# A nanobody against an archaeal LysR family regulator

Our target is a LysR family transcriptional regulator from Archaea, possibly just one domain of it, and our binder is a nanobody.

Target sequence: MKLKPKFKLWLEMDGKPIIGEGKADLLMEIYETGSLSAAARNLNISYRHAHEMVSELNERCGMEIIATEVGGASGGGTRLTKKGRKLVESYLAMKDGLENWLESQTI

Starting nanobody: QVQLQESGGGLVQAGGSLRLSCAASGSLSFVNKMGWYRQAPGKQRELLASITVGGNTNYADSVKDRFTISRDNAKNTVYLQINSLKPEDTAVYYCNSELYRAFGGKTDYWGQGTQVTVSS

Backbone model:
């Protein structure tokens, strides 16, 4: 039997979860689409759930990670701020480092 | 959504050097790494060197003493310095960018390639 180890990674601040795989995926989809509703559809989650994730992230970080723009007749857009892009990049770099370490291990 | 353009190839005598460039444009967030590959006629494409966002480099054993990868973040450009060229280095050289995607996925973008020809 050969088992392959896996992990779940999330980053915390002051003991509170900030970002894990789900929020990182959502932020990447927001970056690509410019739309919270499109990002939610691509991730197969409800708009309400995606909205809650974004609101929680901004609140816990105490800064604007995701910004929403009112877009007139067809609704607004959603974008990552510079801080939001850096947060995702930090998460992905940490995840990549752990994956590389695990590949060098045997069980 | 990422476009890669290689340049710097050409004809060079054995023992010579070239500096290949790969200019990247488009949506460049969440890059995992960029790399250089080559493909000679009738052969499989092989990885030569890669560089992560954090600057960590990796080299194929066959080229590690002669090739150097570097990047200029301000220009979104990755370079491959190729020294002490041999006729067997003749190939089309390709730039690659690997981006993170949702669900733990990764997407590769490729340039069109630049020809390097080494004469004896």
């Amino acid at each position: 039997m050969k088992l392959k180890p896996k992990f779940k990674l999330w980053l915390e601040m002051d003991g509170k979860p900030i970002i894990g795989e789900g929020k990182a995926d959502l932020l990447m989809e927001i970056y690509e689409t410019g739309s919270l509703s499109a990002a939610a559809r691509n991730l197969n989650i409800s708009y309400r759930h995606a909205h809650e994730m974004v609101s929680e992230l901004n609140e816990r970080c105490g800064m604007e990670i995701i910004a929403t723009e009112v877009g007139g007749a067809s609704g607004g857009g959603t974008r990552l701020t510079k801080k939001g892009r850096k947060l995702v990049e930090s998460y992905l770099a940490m995840k990549d480092g752990l994956e590389n370490w695990l590949e060098s291990q045997t069980i | 959504q990422v476009q890669l353009q290689e340049s710097g190839g050409g004809l060079v005598q054995a023992g010579g050097s070239l500096r290949l460039s790969c200019a990247a444009s488009g949506s460049l967030s969440f890059v995992n790494k960029m790399g250089w590959y080559r493909q000679a006629p009738g052969k499989q494409r092989e990885l030569l060197a890669s560089i992560t966002v954090g600057g960590n480099t990796n080299y194929a054993d066959s080229v590690k003493d002669r090739f150097t990868i570097s990047r200029d973040n301000a220009k979104n450009t990755v370079y491959l310095q190729i020294n002490s060229l041999k006729p067997e280095d003749t190939a089309v050289y390709y730039c690659n960018s690997e981006l993170y995607r949702a669900f733990g996925g990764k997407t590769d973008y490729w340039g069109q390639g630049t020809q390097v020809t080494v004469s004896s």

Residues are numbered sequentially along each chain, without an antibody numbering scheme. Nothing here has been measured: every structure and every effect on binding is a model's prediction.

The site is mostly helical and mixes hydrophobic with charged side chains. In the nanobody's CDR1, S29 hydrogen-bonds to target Y31, and F30 lies against target M28, Y31, V88, E89 and L92. In CDR3, Y100 touches target L92, A102 sits against target D25 and E29, and F103 rests on target L43 while its backbone hydrogen-bonds to target D25.

We make each variant from the best design so far, the template, and compare it with that design. Substitutions are always in the binder.

## CDR1 and CDR3 against the helices

Introduced into the binder, F30Y gives a predicted affinity that is severely compromised. The phenylalanine occupies a largely hydrophobic patch around target M28, V88 and L92, and with tyrosine the model finds no reliable pose. The added hydroxyl may lack room or a hydrogen-bonding partner there. We keep F30.

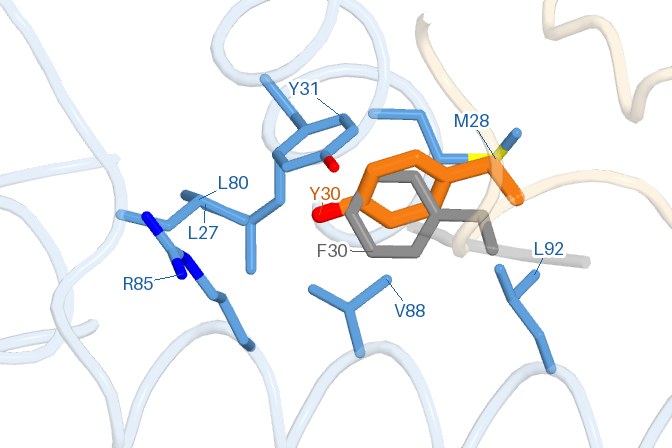
F30Y, with the old side chain in gray, the new one in orange, and target residues including M28, Y31, V88 and L92 in blue. Each close-up shows one of several predicted models, with close polar atoms joined by dashes; a bond that most other predictions lack is treated as absent in the text.

Once Y100I is introduced, the nanobody is predicted to become a weaker binder. The CDR3 tyrosine rests on target L92, whereas the isoleucine variant cannot be placed with confidence. Isoleucine is hydrophobic too, so perhaps what matters is the reach and flat face of a ring.

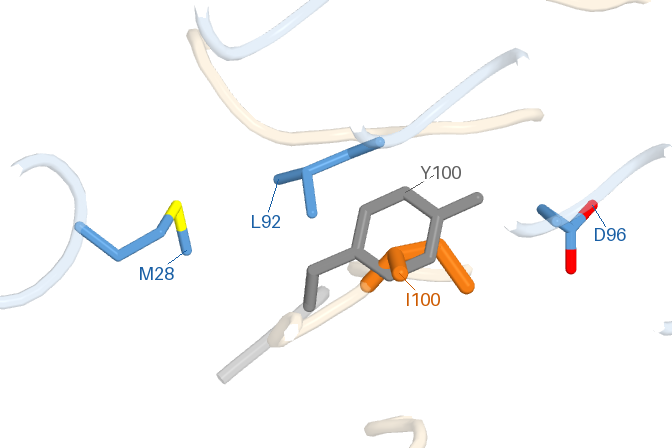
Y100I beside target M28, L92 and D96.

The variant combining G54S, Y100F and F103R shows better predicted binding. Position 54, in CDR2, makes no stable contact before or after. F100 keeps the ring on target L92 and also touches target D96. R103 preserves the contacts with target D25 and L43, adding a salt bridge to target E29 and a hydrogen bond to the backbone of target N42. The binder's R101 also settles against target E32.

Arginine suits this acidic edge, with a long stem for packing and a positive tip for pairing, but we cannot divide the credit among the substitutions. All three enter the template.

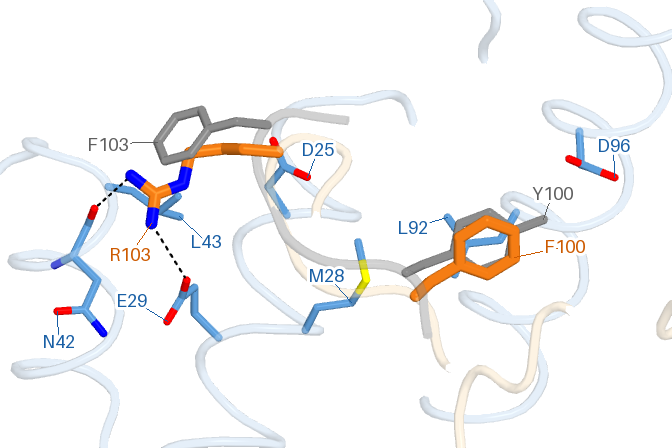
F103R and Y100F with target D25, E29, N42, L43, L92 and D96.

Introduced into the binder, S29V gives a predicted affinity that is essentially conserved. Serine in this template leans on target Y31, and valine reaches target R85 as well. Elsewhere, the binder's N32 gains a hydrogen bond to target D96, while its F30 leaves target L92 and its R101 leaves target E32. Such gains and losses may simply cancel, and S29 stays.

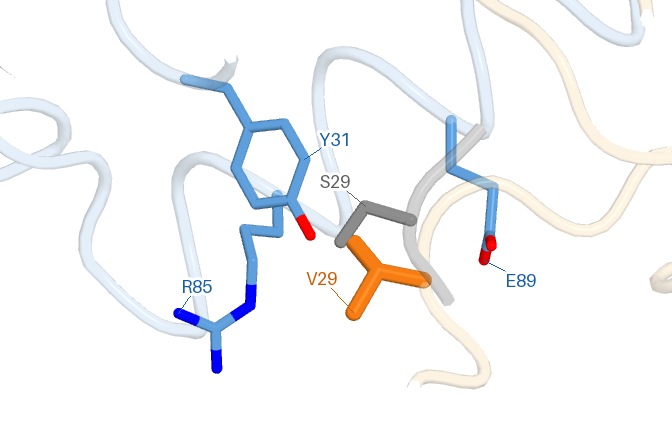
S29V near target Y31, R85 and E89.

Once A102P is introduced, the nanobody is expected to become a much weaker binder. The alanine fits against target D25 and E29, and with proline no dependable pose emerges. Proline restricts the backbone and removes its amide hydrogen, which could disturb the shape of the CDR3 tip.

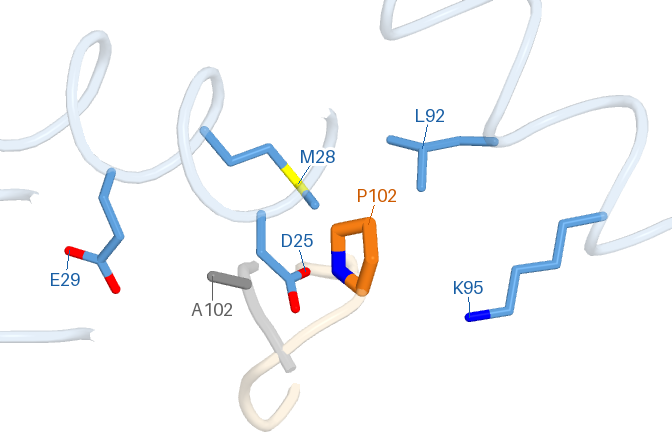
A102P, with the variant laid onto the earlier design's pose, near target D25, M28 and E29.

The V31I variant shows essentially unchanged binding in the model. Neither side chain at this CDR1 position makes lasting contact with the target, so the extra carbon apparently has nothing to cover. A new hydrogen bond from the binder's R103 to the backbone of target L43 brings no evident benefit, and the template keeps valine.

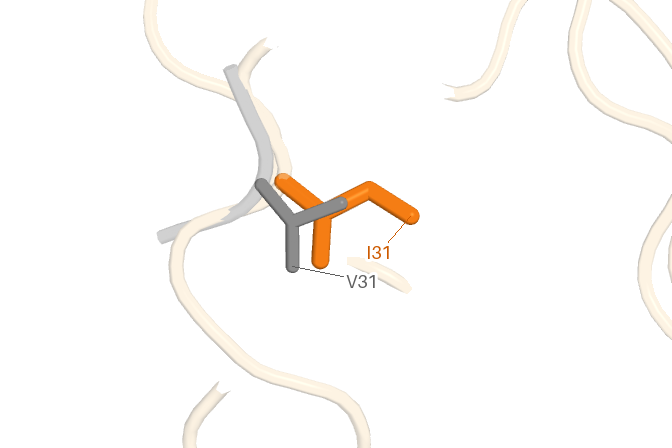
V31I, with no target residue close enough to be drawn.

## CDR3 and the acidic residues

Introduced into the binder, R101H gives a computed affinity that is compromised. Arginine lies against target E32 and forms a salt bridge with it. Histidine keeps the contact but offers a hydrogen bond instead, and the binder's A102 trades its packing on target D25 for a backbone hydrogen bond to E32. A shorter, mostly neutral side chain is probably a poorer partner for the glutamate.

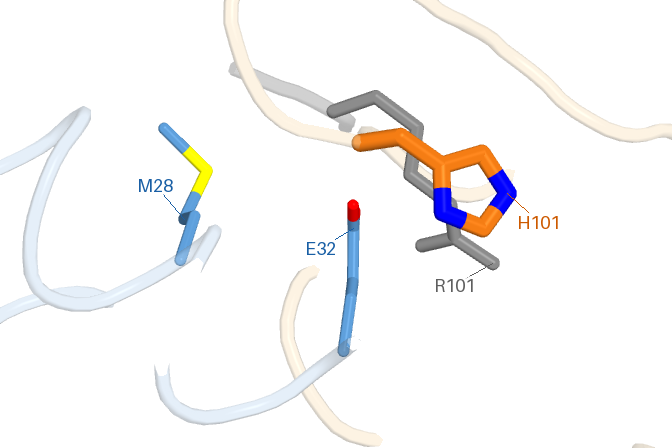
R101H with target M28 and E32.

Once E98K is introduced, the nanobody is predicted to become a tighter binder. The glutamate has no stable contact, whereas lysine lies against target D96 and forms a salt bridge. Reversing the charge plausibly turns repulsion from this acidic surface into attraction.

Notice that the pose also shifts. The binder's K33 now pairs with target D96, its V31 reaches target M28, and its T52 meets target E89. Meanwhile, its F30 withdraws from target M28, E89 and L92. We carry K98 forward, along with this new arrangement.

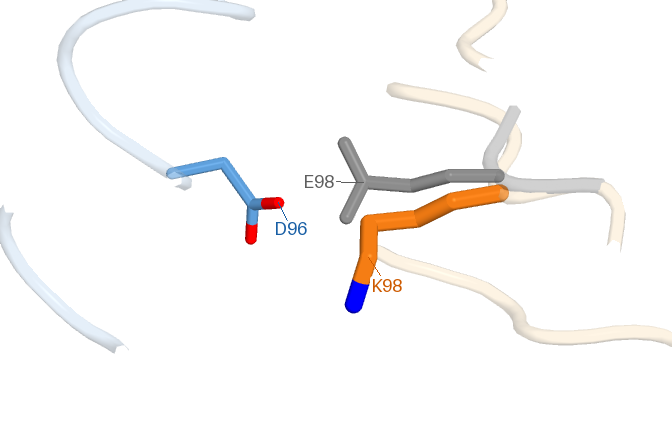
E98K and target D96, with the old binder laid onto the new pose.

The variant combining V53Y, R101Y and K106H shows far poorer predicted binding, and it docks differently. In CDR2, position 53 exchanges a backbone hydrogen bond to target E89 for packing on target A93 and D96. Y101 lies against target D25, M28 and E29, where arginine only grazes target M28 and E32. H106 makes no lasting contact, forfeiting lysine's salt bridges to target D96 and E99. Removing positive charge opposite an acidic surface is a likely cost, though no substitution is tested alone here.

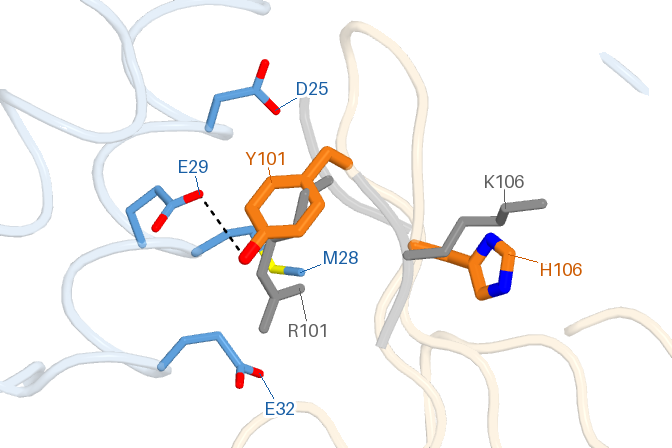
R101Y and K106H, with the old binder laid onto the new pose and target D25, M28, E29 and E32 shown.

Introduced into the binder, G104L gives a modelled affinity that is compromised. Glycine only brushes target D25. Leucine reaches target E21, and the binder's R103 gains a backbone hydrogen bond to D25, so the contacts do not explain the decline. The loop may need glycine's flexibility, or leucine may be poorly suited to these acidic neighbors.

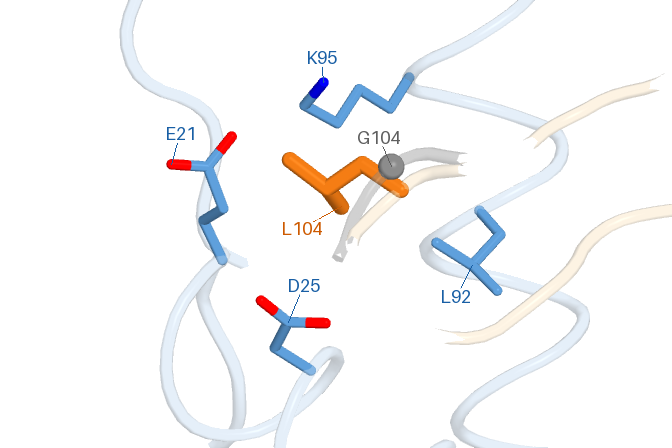
G104L among target E21, D25, L92 and K95.

Once F30S, V53F and R101I are introduced together, the nanobody is predicted to become a far weaker binder. The model no longer settles on a pose. Serine removes the ring that lies against target Y31, L80, R85 and V88. Phenylalanine adds bulk where the binder's backbone bonds to target E89, and isoleucine removes a positive charge near target E32. Any of these could contribute, and the template stands.

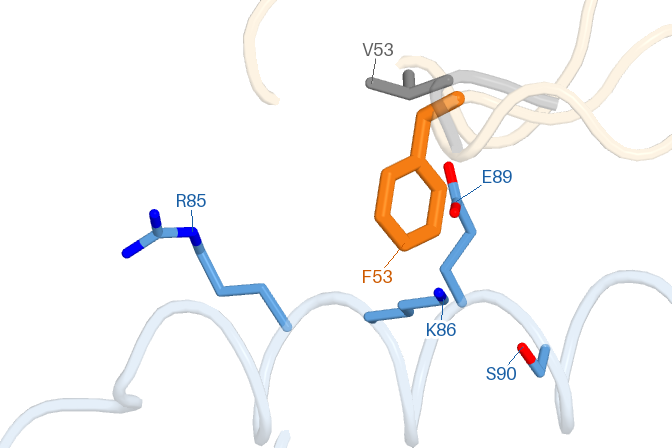
V53F, with the variant laid onto the earlier design's pose, near target R85, K86, E89 and S90.

## The three loops along the target's C-terminal helix

The N56I variant shows better predicted binding. Asparagine at this CDR2 position scarcely reaches target S90, while isoleucine packs against both S90 and target K86. Nearby, the binder's T52 gains a hydrogen bond to target E89, and its V53 meets target R85. Lysine has a long hydrocarbon stem, which likely gives isoleucine a nonpolar surface to rest on. I56 joins the template.

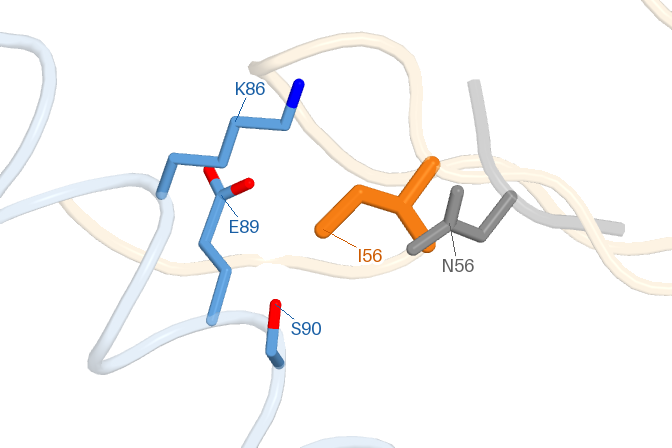
N56I with target K86, E89 and S90.

Introduced into the binder, F30M gives a predicted affinity that is about conserved. Phenylalanine here contacts target Y31, L80 and R85. Methionine loses L80, keeps the others, and adds a backbone hydrogen bond to Y31, while CDR2 gives up packing on target R85 and K86. In this pose, another large nonpolar side chain seems able to stand in for the ring. With no clear gain, we retain F30.

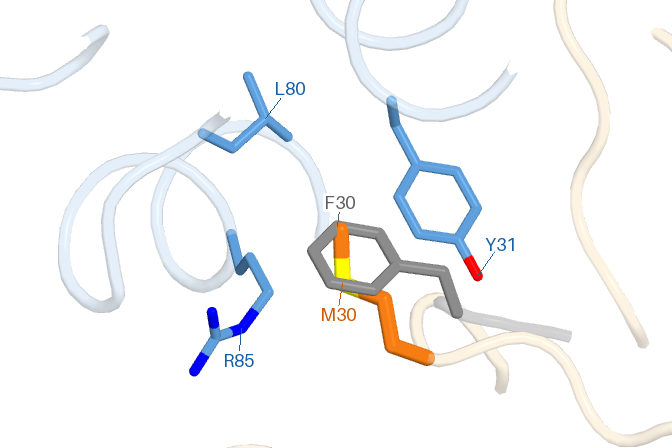
F30M against target Y31, L80 and R85.

Once F100L is introduced, the nanobody is expected to become a much weaker binder. Leucine still touches target L92 and D96 and even adds target A93, so its own contacts do not account for the loss. Other loops rearrange: CDR1 gains packing on target M28, V88 and L92 but leaves target E89, and CDR2 loses packing on target R85 and K86. Taken with Y100I, this suggests that an aromatic ring here helps seat the whole binder.

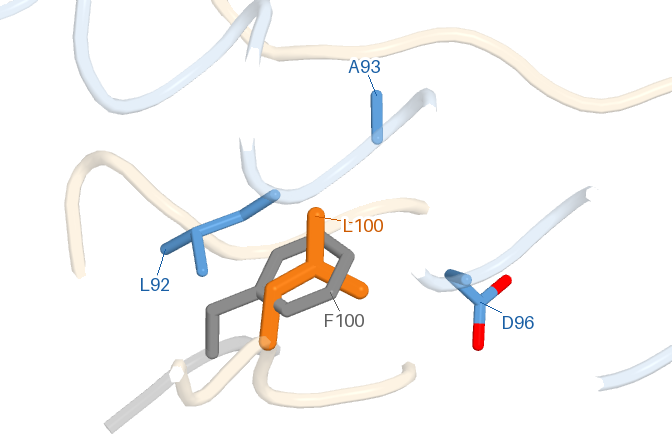
F100L beside target L92, A93 and D96.

The V31I variant, made on the present template, shows better predicted binding. Valine now touches target M28 and E89, and isoleucine instead packs against target Y31, V88 and L92. The binder's F30 moves from target Y31, L80 and R85 over to target E32. In CDR3, A102 regains target D25, and R103 hydrogen-bonds to the backbone of target L43.

This same substitution is neutral when position 31 stands clear of the target. The likely difference is that the shifted pose puts a hydrophobic patch within reach. We carry I31 forward.

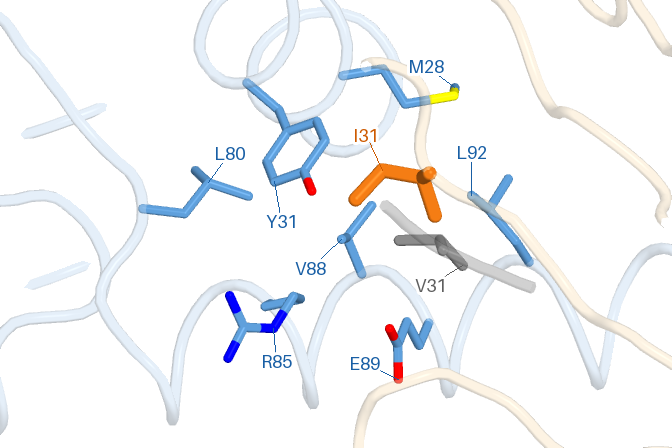
V31I among target M28, Y31, V88, E89 and L92.

Introduced into the binder, S54N gives a predicted affinity that is severely compromised. Serine, which has no stable contact when it first enters the design, now rests on target K86 and hydrogen-bonds to target E89 through both backbone and side chain. Asparagine loses those interactions and merely skims target E89 and S90. The binder's V53 also leaves target R85, and CDR1 rearranges. The longer amide probably cannot reproduce serine's close fit.

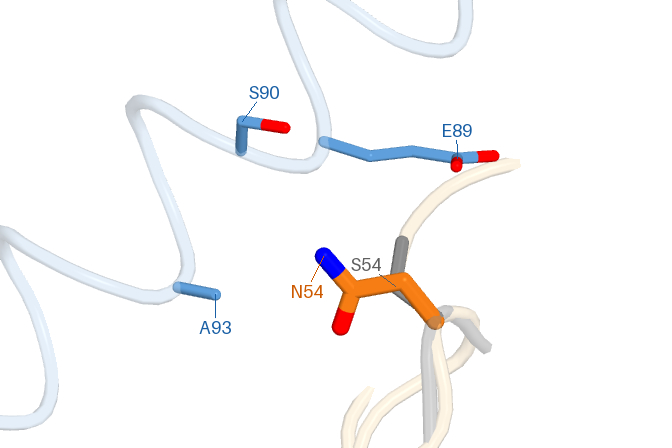
S54N near target E89, S90 and A93, with the old binder laid onto the new pose.

Once F30G is introduced, the nanobody is predicted to become a weaker binder. The ring's packing on target E32 gives way to backbone hydrogen bonds with target Y31 and R85. The binder's I31 trades target L92 for M28, and its A102 and R103 lose their hold on target D25. Since methionine is tolerated on an earlier template, nonpolar bulk here may help position the neighboring residues. F30 stays.

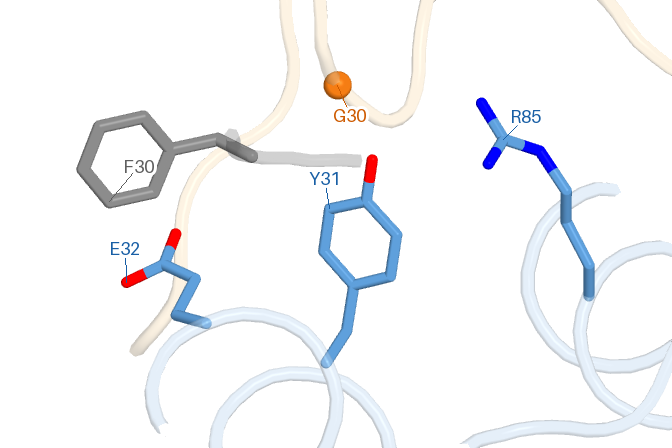
F30G with target Y31, E32 and R85.

## What this target wants

The best design carries V31I, G54S, N56I, E98K, Y100F and F103R. It has a confidently modelled interface and is predicted to bind far better than the starting nanobody.

Final nanobody: QVQLQESGGGLVQAGGSLRLSCAASGSLSFINKMGWYRQAPGKQRELLASITVSGITNYADSVKDRFTISRDNAKNTVYLQINSLKPEDTAVYYCNSKLFRARGGKTDYWGQGTQVTVSS

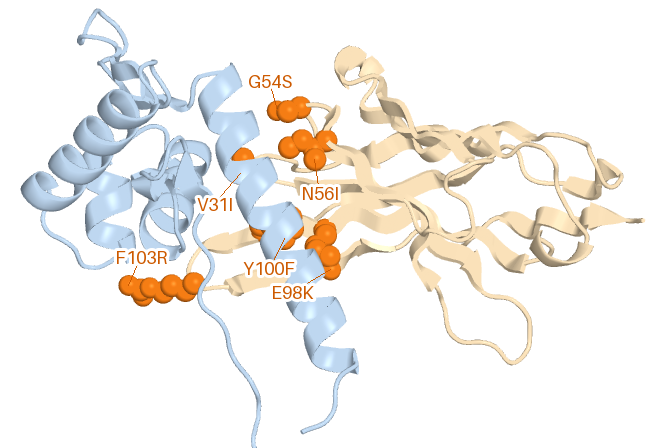
The whole final complex, with the target in pale blue, the binder in pale orange, and side chains that differ from the start as orange spheres.

The predictions favor hydrophobic side chains over the target's Y31, V88 and L92: isoleucine at binder position 31, once the pose brings it close, and an aromatic ring at 100. Position 30 does best with a large nonpolar residue, phenylalanine or methionine. In CDR2, they favor T52 and a small S54 hydrogen-bonding to target E89, with I56 against target K86 and S90.

Around this core, they favor positive charge. The binder's K33, K98 and K106 face the acidic patch formed by target D96 and E99, and arginine is preferred to histidine at 101. At the CDR3 tip, A102 fits against target D25 and E29, while R103 holds target D25 and L43.

The models argue against tyrosine or glycine at binder position 30, asparagine at 54, glutamate at 98, leucine or isoleucine at 100, proline at 102 and leucine at 104. They also disfavor the combinations that put a ring at 53 while removing positive charge from CDR3, although there the individual culprits remain unknown.